# Designing a minibinder against YafP: strands, loop and helix at one interface

The target is the putative N-acetyltransferase YafP, a bacterial protein. The binder is a 65-residue minibinder.

Target sequence: MKKMKMEYKKAMANDTGRIVSLVHHTIMTVYPQYYPEKVVDFFCGLHCEKNIRRDVEKGNVGIVYSGERLAGTGSFDRNHITRVYVAPEFQRQGYGSFIMEQLEERIGQYHDEIILDTSLPASTMYERRGYKTLRHERIDVGGGVMLVYEVMKKECKER

Starting design: MKEILEFLEETDAVMVKVDPDDPSIAKVQYFENGELKKKAFKVNEEEAKEVRKLKKEVYERWARR

The two are predicted to dock like this:
Amino acid sequence: MKKMKMEYKKAMANDTGRIVSLVHHTIMTVYPQYYPEKVVDFFCGLHCEKNIRRDVEKGNVGIVYSGERLAGTGSFDRNHITRVYVAPEFQRQGYGSFIMEQLEERIGQYHDEIILDTSLPASTMYERRGYKTLRHERIDVGGGVMLVYEVMKKECKER
Amino acid sequence: MKEILEFLEETDAVMVKVDPDDPSIAKVQYFENGELKKKAFKVNEEEAKEVRKLKKEVYERWARR
Repeated sequence: MKKMKMEYKKAMANDTGRIVSLVHHTIMTVYPQYYPEKVVDFFCGLHCEKNIRRDVEKGNVGIVYSGERLAGTGSFDRNHITRVYVAPEFQRQGYGSFIMEQLEERIGQYHDEIILDTSLPASTMYERRGYKTLRHERIDVGGGVMLVYEVMKKECKER
Repeated sequence: MKEILEFLEETDAVMVKVDPDDPSIAKVQYFENGELKKKAFKVNEEEAKEVRKLKKEVYERWARR
């Protein structure tokens, strides 16, 4: 029986444009089901090209291909997972779990715990991976439109 | 559907979502005494369709407060 083989690669500077496109396409395709336009715009601004380029330059970004197509990306900063996005057409096929496994492995080499901020729709996926909510936060994304997210934590294996 | 719809109406709900891996389950996230809480509901196929239609409205109602 053949299993789908996935490879997690470190993103390089010339990957930045593809990563930005993947992240924005995913946000613009998925988030309007849950959020008003101001919240969707906020997320796209949070993950702008400048911010993603900076993270790629720091060496903190990974990418996963399915054949020639970029399927997903992940990033971290110290013990914080900062981005996990899988293109809509590749969702629910194990890419998200694979990216999380790769991030957790890398963080766990130097840290005892992993922290992340999650949108409410995504929180169930992290709960299933053993993350526990520490708190929620609220922010005004413009014009009195509120966004709430959870801060979650998972203990790493020691080794 | 009446149980989950009544719950959405009676609580300070912020998010509702049918579980993408188990469409017989819908989860509501809501505030009670300033705390964010979660409750799961069993739903049939028709109820799941209604939840999918309502999810943006639930968030928009909450977000304008």

Binding effects and structures alike are computed here, not measured, so experiments could disagree with any of them.

The starting design lays three strands and its second helix across the target. On strand 1, binder M15 rests on target Y34, Y35, L120 and P121. A loop follows, where D19 and D21 form salt bridges with target R128, and D21 also pairs with R92. On strands 2 and 3, F31 and L36 cover H136, while K27 and K38 pair with acidic E127. Helix 2 runs along the target's P32–P36 segment and ends near M146 and V148, where W62 sits.

## Strands 1 and 3, and the face of helix 2

The first variant is K17→R/L36→F. Binder K17, on strand 1, lies against target Y34 and P121 and hydrogen-bonds to the backbone of P121; L36, on strand 3, covers H136 and E150. The variant ranks worse, and the starting design stays the best so far. R17 keeps the backbone hydrogen bond but loses Y34, while F36 adds contact with L120. The larger ring brings no predicted benefit in this pairing, though the contacts don't show which edit costs more.

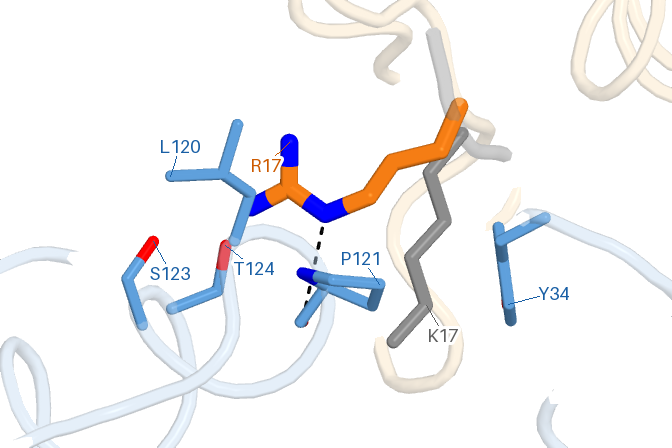
K17→R on the binder, with the old side chain in gray, the new one in orange, and target residues Y34, L120, P121, S123 and T124 in blue. Only one of the repeated predictions is pictured each time, with dashes for its possible hydrogen bonds; the description keeps to bonds found in a majority of the models.

Next comes L36→E/E60→M. L36 still covers target H136 and E150, and E60, on helix 2, leans on P36. The predicted effect is strongly negative, and the edits are dropped. The model no longer places the binder with confidence, so no new contacts can be read. One likely factor is E36, which would put a negative charge near the target's own E150 in place of a nonpolar side chain.

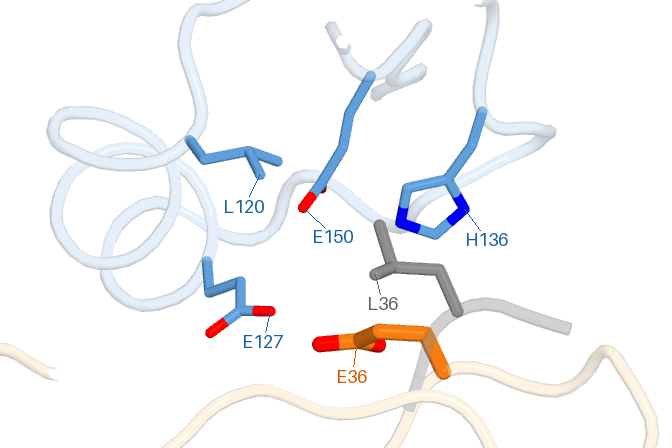
L36→E on the binder, near target residues L120, E127, H136 and E150.

The third variant, K17→L/K55→S, returns to strand 1 and pairs it with helix 2. K17 has the contacts described above; K55 hydrogen-bonds to target Q33 and lies along Q33 and Y34. This variant is predicted to bind far more tightly and becomes the best design so far, so L17 and S55 carry forward. L17 rests on P121, S55 keeps only Y34, and neighboring K56 now reaches Y34 and pairs backbone to backbone with Q33. A nonpolar side chain probably suits P121 better than a charged one, but the two edits are not separated.

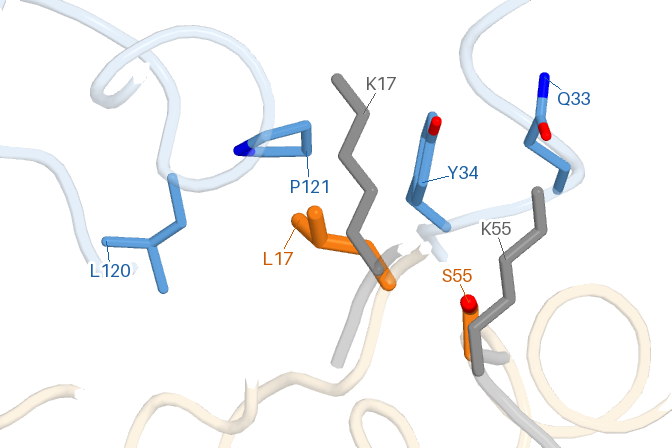
K17→L and K55→S on the binder, with target residues Q33, Y34, L120 and P121.

## The loop, strand 2 and the middle of helix 2

D21→G/K56→H changes the loop and the helix. D21 holds salt bridges with target R92 and R128; K56 lies on Y34 and Y35 and pairs through its backbone with Q33. The variant ranks about level, and the best design so far is unchanged. G21 loses both salt bridges, while H56 gains side-chain hydrogen bonds to the backbone of P32 and Y35. The gain may offset the loss, or neither may matter much.

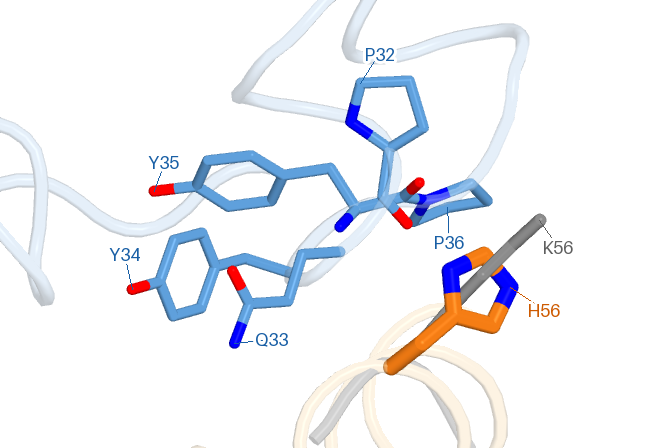
K56→H on the binder, beside target residues P32, Q33, Y34, Y35 and P36.

In Q29→F/R64→K, the strand 2 glutamine sits on target L120 and hydrogen-bonds to that residue's backbone and to S123. R64, near the end of helix 2, only grazes G144. The modelled interaction gets stronger, and both edits carry forward. F29 keeps L120 but gives up the hydrogen bonds, and K64 has no lasting contact. The likely reason is that an aromatic side chain suits nonpolar L120 better than an amide does.

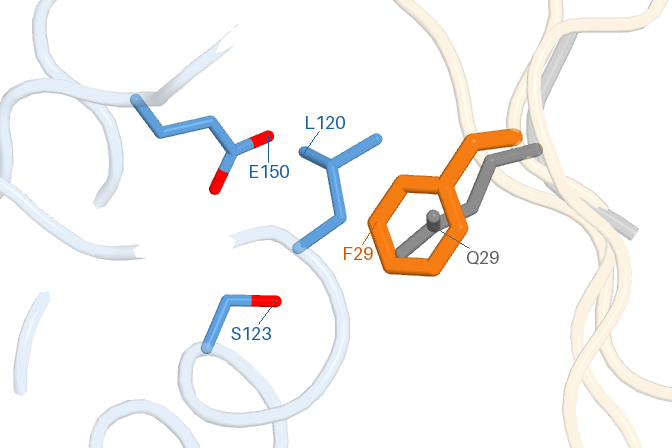
Q29→F on the binder, with target residues L120, S123 and E150.

K56→E/Y59→S alters neighboring parts of helix 2. K56 covers target Y34 and Y35; Y59 lies on Y35 and P36 and hydrogen-bonds to the backbone of M146 and V148. This variant is predicted to bind more weakly and is set aside. E56 has only faint contact with P32 and Q33, and S59 is left with a hydrogen bond to the backbone of Y34. Serine is probably too small to replace the tyrosine's broad contact, though E56 may share the blame.

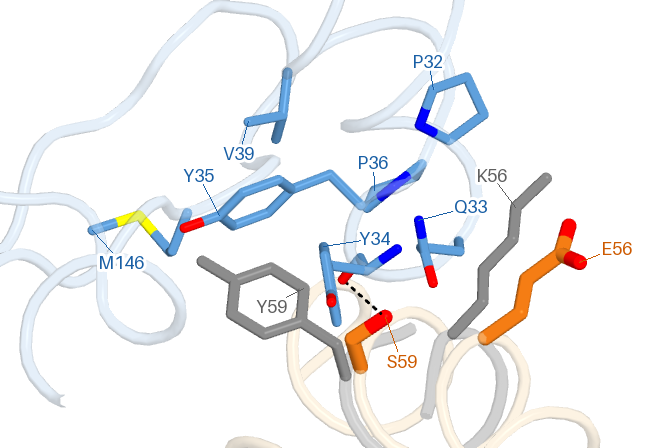
K56→E and Y59→S on the binder, among target residues P32, Q33, Y34, Y35, P36, V39 and M146.

F29→Y/K56→M revisits two positions. F29 sits on target L120, and K56 has its usual place on Y34 and Y35. The predicted effect is close to nil, so F29 and K56 stay. Y29 keeps L120 and restores hydrogen bonds to its backbone and to S123, while M56 extends to P36. Binder K38 loses its salt bridge with E150. The restored hydrogen bonds bring no visible net gain, perhaps because the aromatic ring already does most of the work.

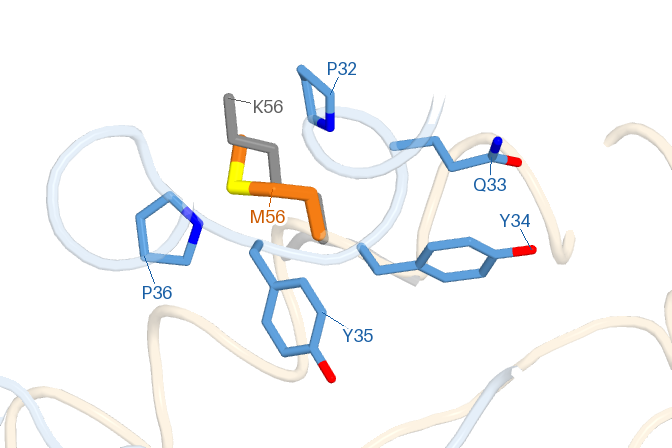
K56→M on the binder, with target residues P32, Q33, Y34, Y35 and P36.

## The outer turns of helix 2 and its neighbors

E60→V/A63→L works further along the helix. E60 leans on target P36, and A63 touches M146 only through a backbone hydrogen bond. The variant ranks better and becomes the best design so far, with V60 and L63 carried forward. V60 keeps P36, now without a charge, and L63 covers V145 and M146 in place of the backbone bond. Greater nonpolar contact is the likely reason, though credit can't be divided between the edits.

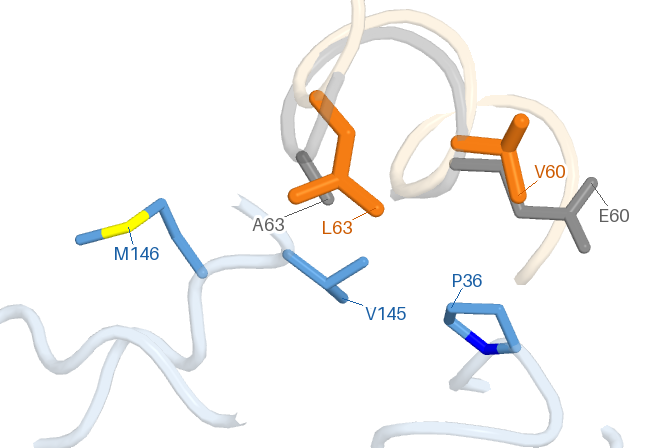
E60→V and A63→L on the binder, against target residues P36, V145 and M146.

P20→G/K56→R pairs the loop with the helix. P20 bonds through its backbone to target R92 and touches T124; K56 lies on Y34 and Y35, with its side chain bonded to the backbone of P32. The result is level, and the edits are not kept. G20 holds R92 but loses T124, and R56 reproduces the lysine's contacts. Keeping the positive charge probably explains why R56 behaves so similarly.

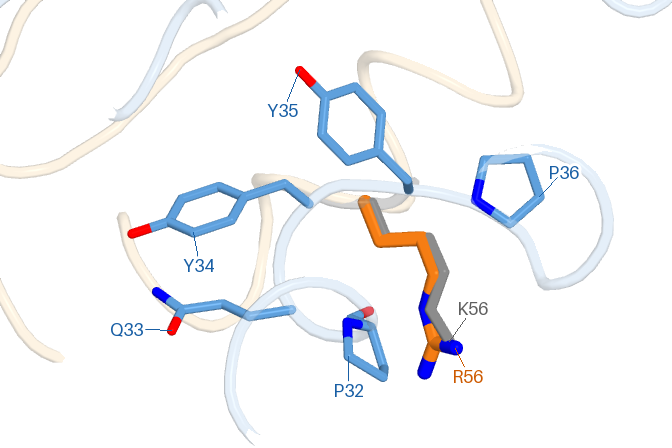
K56→R on the binder, beside target residues P32, Q33, Y34, Y35 and P36.

K38→I/Y59→M touches strand 3 and helix 2. K38 holds salt bridges with target E127 and E150; Y59 sits on Y35 and P36 and bonds to the backbone of M146 and V148. The variant is computed to be highly unfavorable and is rejected. I38 has no lasting contact, and M59 gains L147 but loses both hydrogen bonds. Isoleucine cannot answer the acidic pair and methionine cannot replace the tyrosine's hydrogen bonds, so either edit could be responsible.

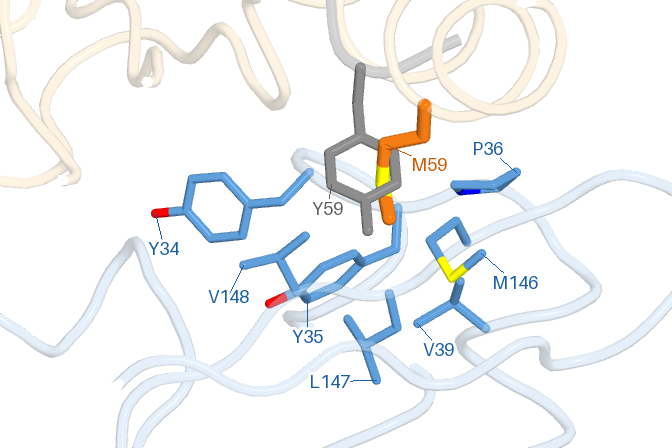
Y59→M on the binder, with target residues Y34, Y35, P36, V39, M146, L147 and V148.

## Back to strand 1 and the loop

In M15→Y/R52→N, M15 is the strand 1 residue spanning target Y34, Y35, L120 and P121, while R52, on helix 2, just reaches Q33. The modelled interaction gets much weaker, and the best design so far stands. Y15 loses Y35, N52 loses its slight contact, and nearby L17 no longer meets Y34. The bulkier, more rigid tyrosine probably fits this spot less well than methionine.

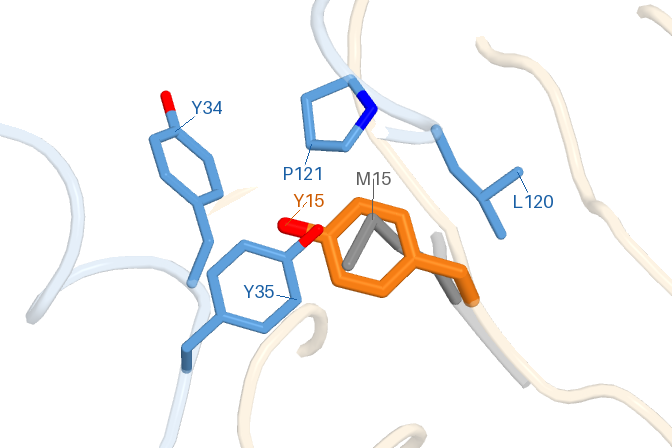
M15→Y on the binder, with target residues Y34, Y35, L120 and P121.

D22→H/R52→I tries the loop again. D22 has a marginal contact with target R128, and R52 a similar one with Q33. Nothing meaningful changes in the ranking, and neither edit is adopted. H22 now rests on R128 and I52 on Q33, but P20 and K27 both lose T124. These gains and losses may cancel.

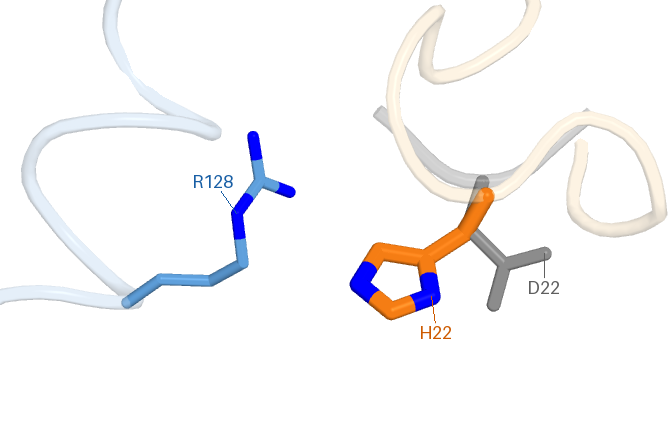
D22→H on the binder, near target residue R128.

V14→I/K56→I adds bulk on strand 1 and removes charge on helix 2. V14 lies loosely near target L120 and V148; K56 covers Y34 and Y35. The variant ranks on a par with the best design so far, which is retained. I14 settles on V148, and I56 keeps the tyrosines and adds P36, but loses the side-chain bond to P32. The tyrosine surface apparently accepts a nonpolar side chain as readily as a lysine.

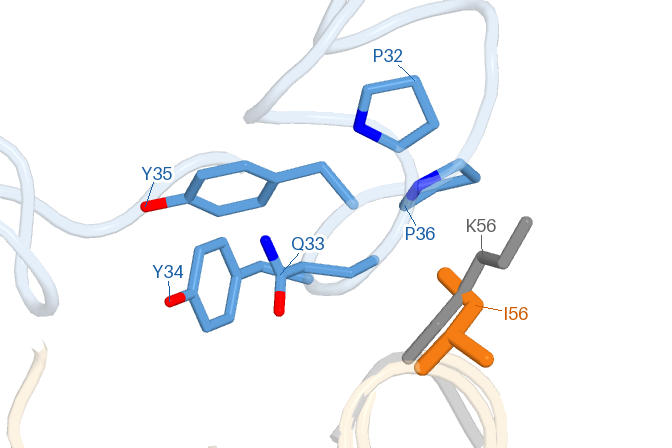
K56→I on the binder, with target residues P32, Q33, Y34, Y35 and P36.

L17→F/V60→I enlarges two nonpolar residues. L17 lies on target Y34 and P121, and V60 on P36. The predicted effect is neutral, so L17 and V60 remain. F17 also reaches L120 and T124, and I60 keeps P36, but L36 and K38 lose their contacts with E150. The extra size seems to buy nothing overall.

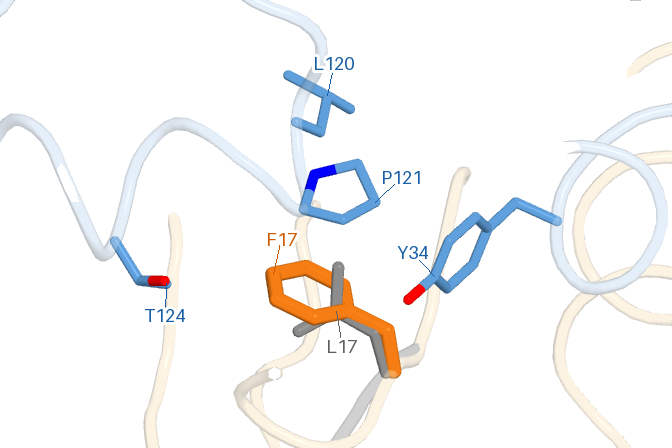
L17→F on the binder, with target residues Y34, L120, P121 and T124.

D21→T/L63→A combines the loop with the end of the helix. D21 pairs with target R128, while L63 covers V145 and M146. The variant ranks worse and is not carried forward. T21 touches M125 and R128 and hydrogen-bonds to R128, but A63 falls back to a backbone bond with M146. Losing the leucine's nonpolar contact is a plausible cause, although the lost charge at position 21 could contribute.

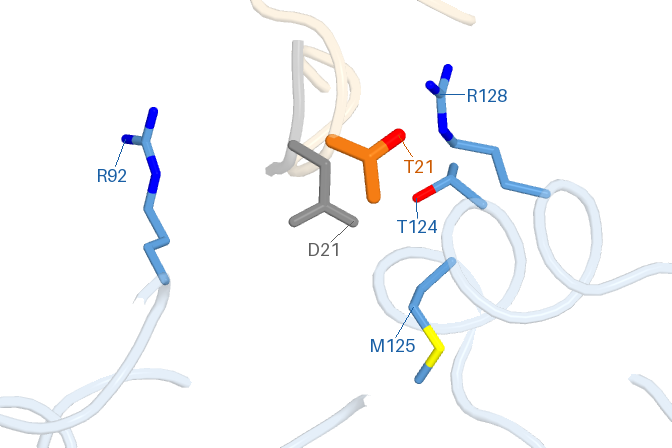
D21→T on the binder, near target residues R92, T124, M125 and R128.

L17→N/L63→V edits two leucines, one on target Y34 and P121, the other on V145 and M146. It is predicted to bind more weakly, and both leucines stay. N17 touches the same residues, but V63 loses M146, and M15 loses Y34. A polar side chain on a nonpolar patch and a shorter one beside M146 would both be expected to hurt.

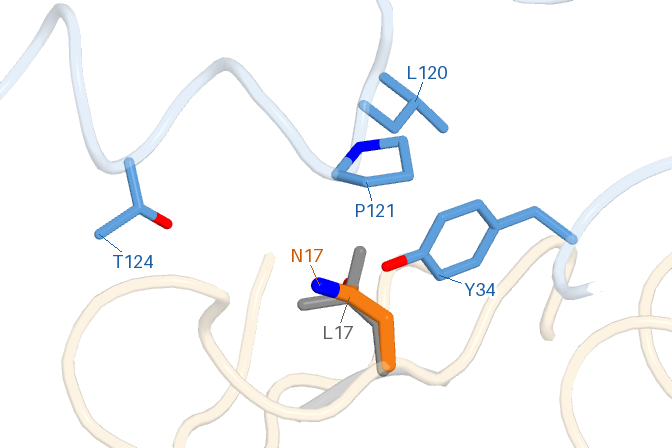
L17→N on the binder, with target residues Y34, L120, P121 and T124.

## Helix 2 and strand 1 once more

Y59→M/V60→Y changes adjacent helix residues. Y59 sits on target Y35 and P36 and bonds to the backbone of M146 and V148; V60 rests on P36. The predicted effect is strongly negative, and the best design so far is kept. M59 retains only Y35, Y60 keeps P36, and S55 and K56 both lose Y34. Loss of the Y59 hydrogen bonds is a likely contributor, with the bulk of Y60 another candidate.

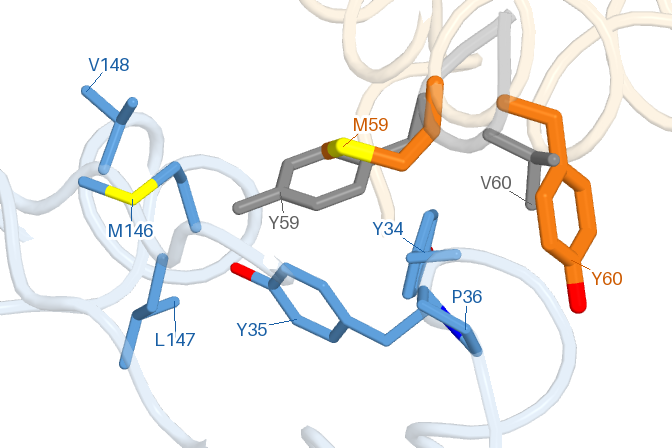
Y59→M and V60→Y on the binder, with target residues Y34, Y35, P36, M146, L147 and V148.

V14→K/L17→M returns to strand 1, where V14 lies loosely near target L120 and V148 and L17 covers Y34 and P121. The variant ranks far worse and is discarded. K14 bonds to the backbone of M146 and touches V148, and M17 keeps the leucine's contacts, yet M15 loses Y34 and L120. A charge introduced among nonpolar neighbors may be the problem, but the contacts alone don't account for so large a drop.

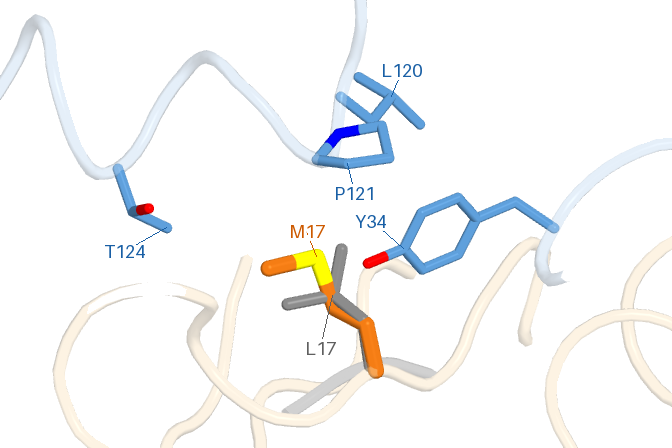
L17→M on the binder, with target residues Y34, L120, P121 and T124.

L17→W/D21→Q joins strand 1 to the loop. L17 covers target Y34 and P121, and D21 pairs with R128. The variant is computed to be unfavorable, and neither edit is kept. W17 hydrogen-bonds to Y34 and reaches T124, while Q21 swaps the salt bridge for a hydrogen bond. P20 loses its backbone bond to R92. The larger side chain may disturb the nearby loop, but the contacts don't settle the cause.

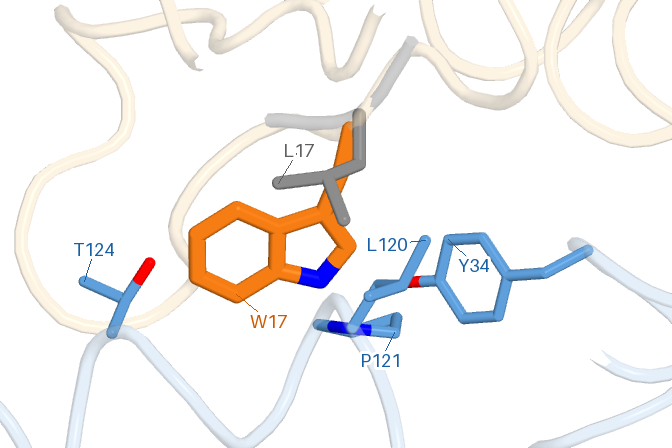
L17→W on the binder, with target residues Y34, L120, P121 and T124.

## The best design overall

The best design overall is the one carrying K17→L, K55→S, Q29→F, R64→K, E60→V and A63→L. It ranks far better than the starting design, and its predicted interface is confident.

Final design: MKEILEFLEETDAVMVLVDPDDPSIAKVFYFENGELKKKAFKVNEEEAKEVRKLSKEVYVRWLKR

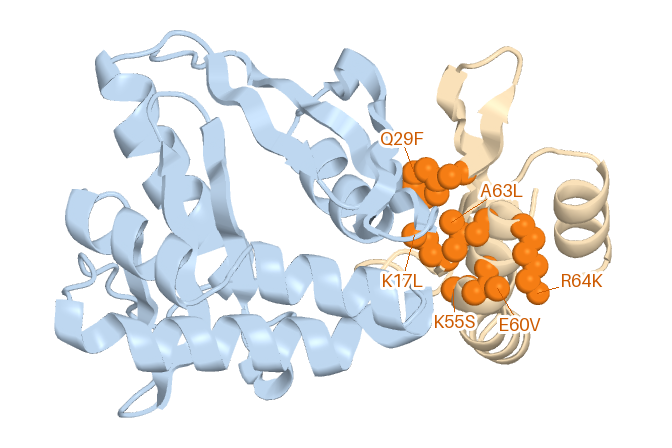
The whole final complex, with the target in pale blue, the binder in pale orange, and side chains that differ from the start as orange spheres.

## What this target wants from a binder

On strand 1, the predictions favor a nonpolar side chain of moderate size at position 17, facing target Y34 and P121. Leucine does best and phenylalanine holds level; arginine, asparagine, methionine and tryptophan all appear in losing pairs, so their own effects remain uncertain. Methionine at 15 looks better than tyrosine, and a lysine at 14 is a risk.

On strand 2, an aromatic residue at 29 suits target L120, with or without a hydroxyl. On strand 3, leucine at 36 is the safest choice beside H136 and E150, and an acid there should be avoided. Lysine at 38 answers E127 and E150, and a nonpolar replacement looks risky.

On helix 2, tyrosine at 59 seems most worth keeping: it combines contact with Y35 and P36 and hydrogen bonds to the backbone of M146 and V148, and every variant that loses it ranks worse. Position 60 favors a small branched nonpolar residue against P36, and 63 favors leucine against V145 and M146. Position 56 is tolerant, taking lysine, arginine, histidine, methionine or isoleucine over the tyrosines; glutamate is doubtful.

In the loop, an acid at 21 is a sensible partner for R128, but the evidence is mixed, since glycine costs nothing visible in one pairing. The broader lesson is that added contacts don't guarantee a better prediction: fit and matching chemistry appear to matter more. Because the edits came in pairs, these preferences are best tested one residue at a time.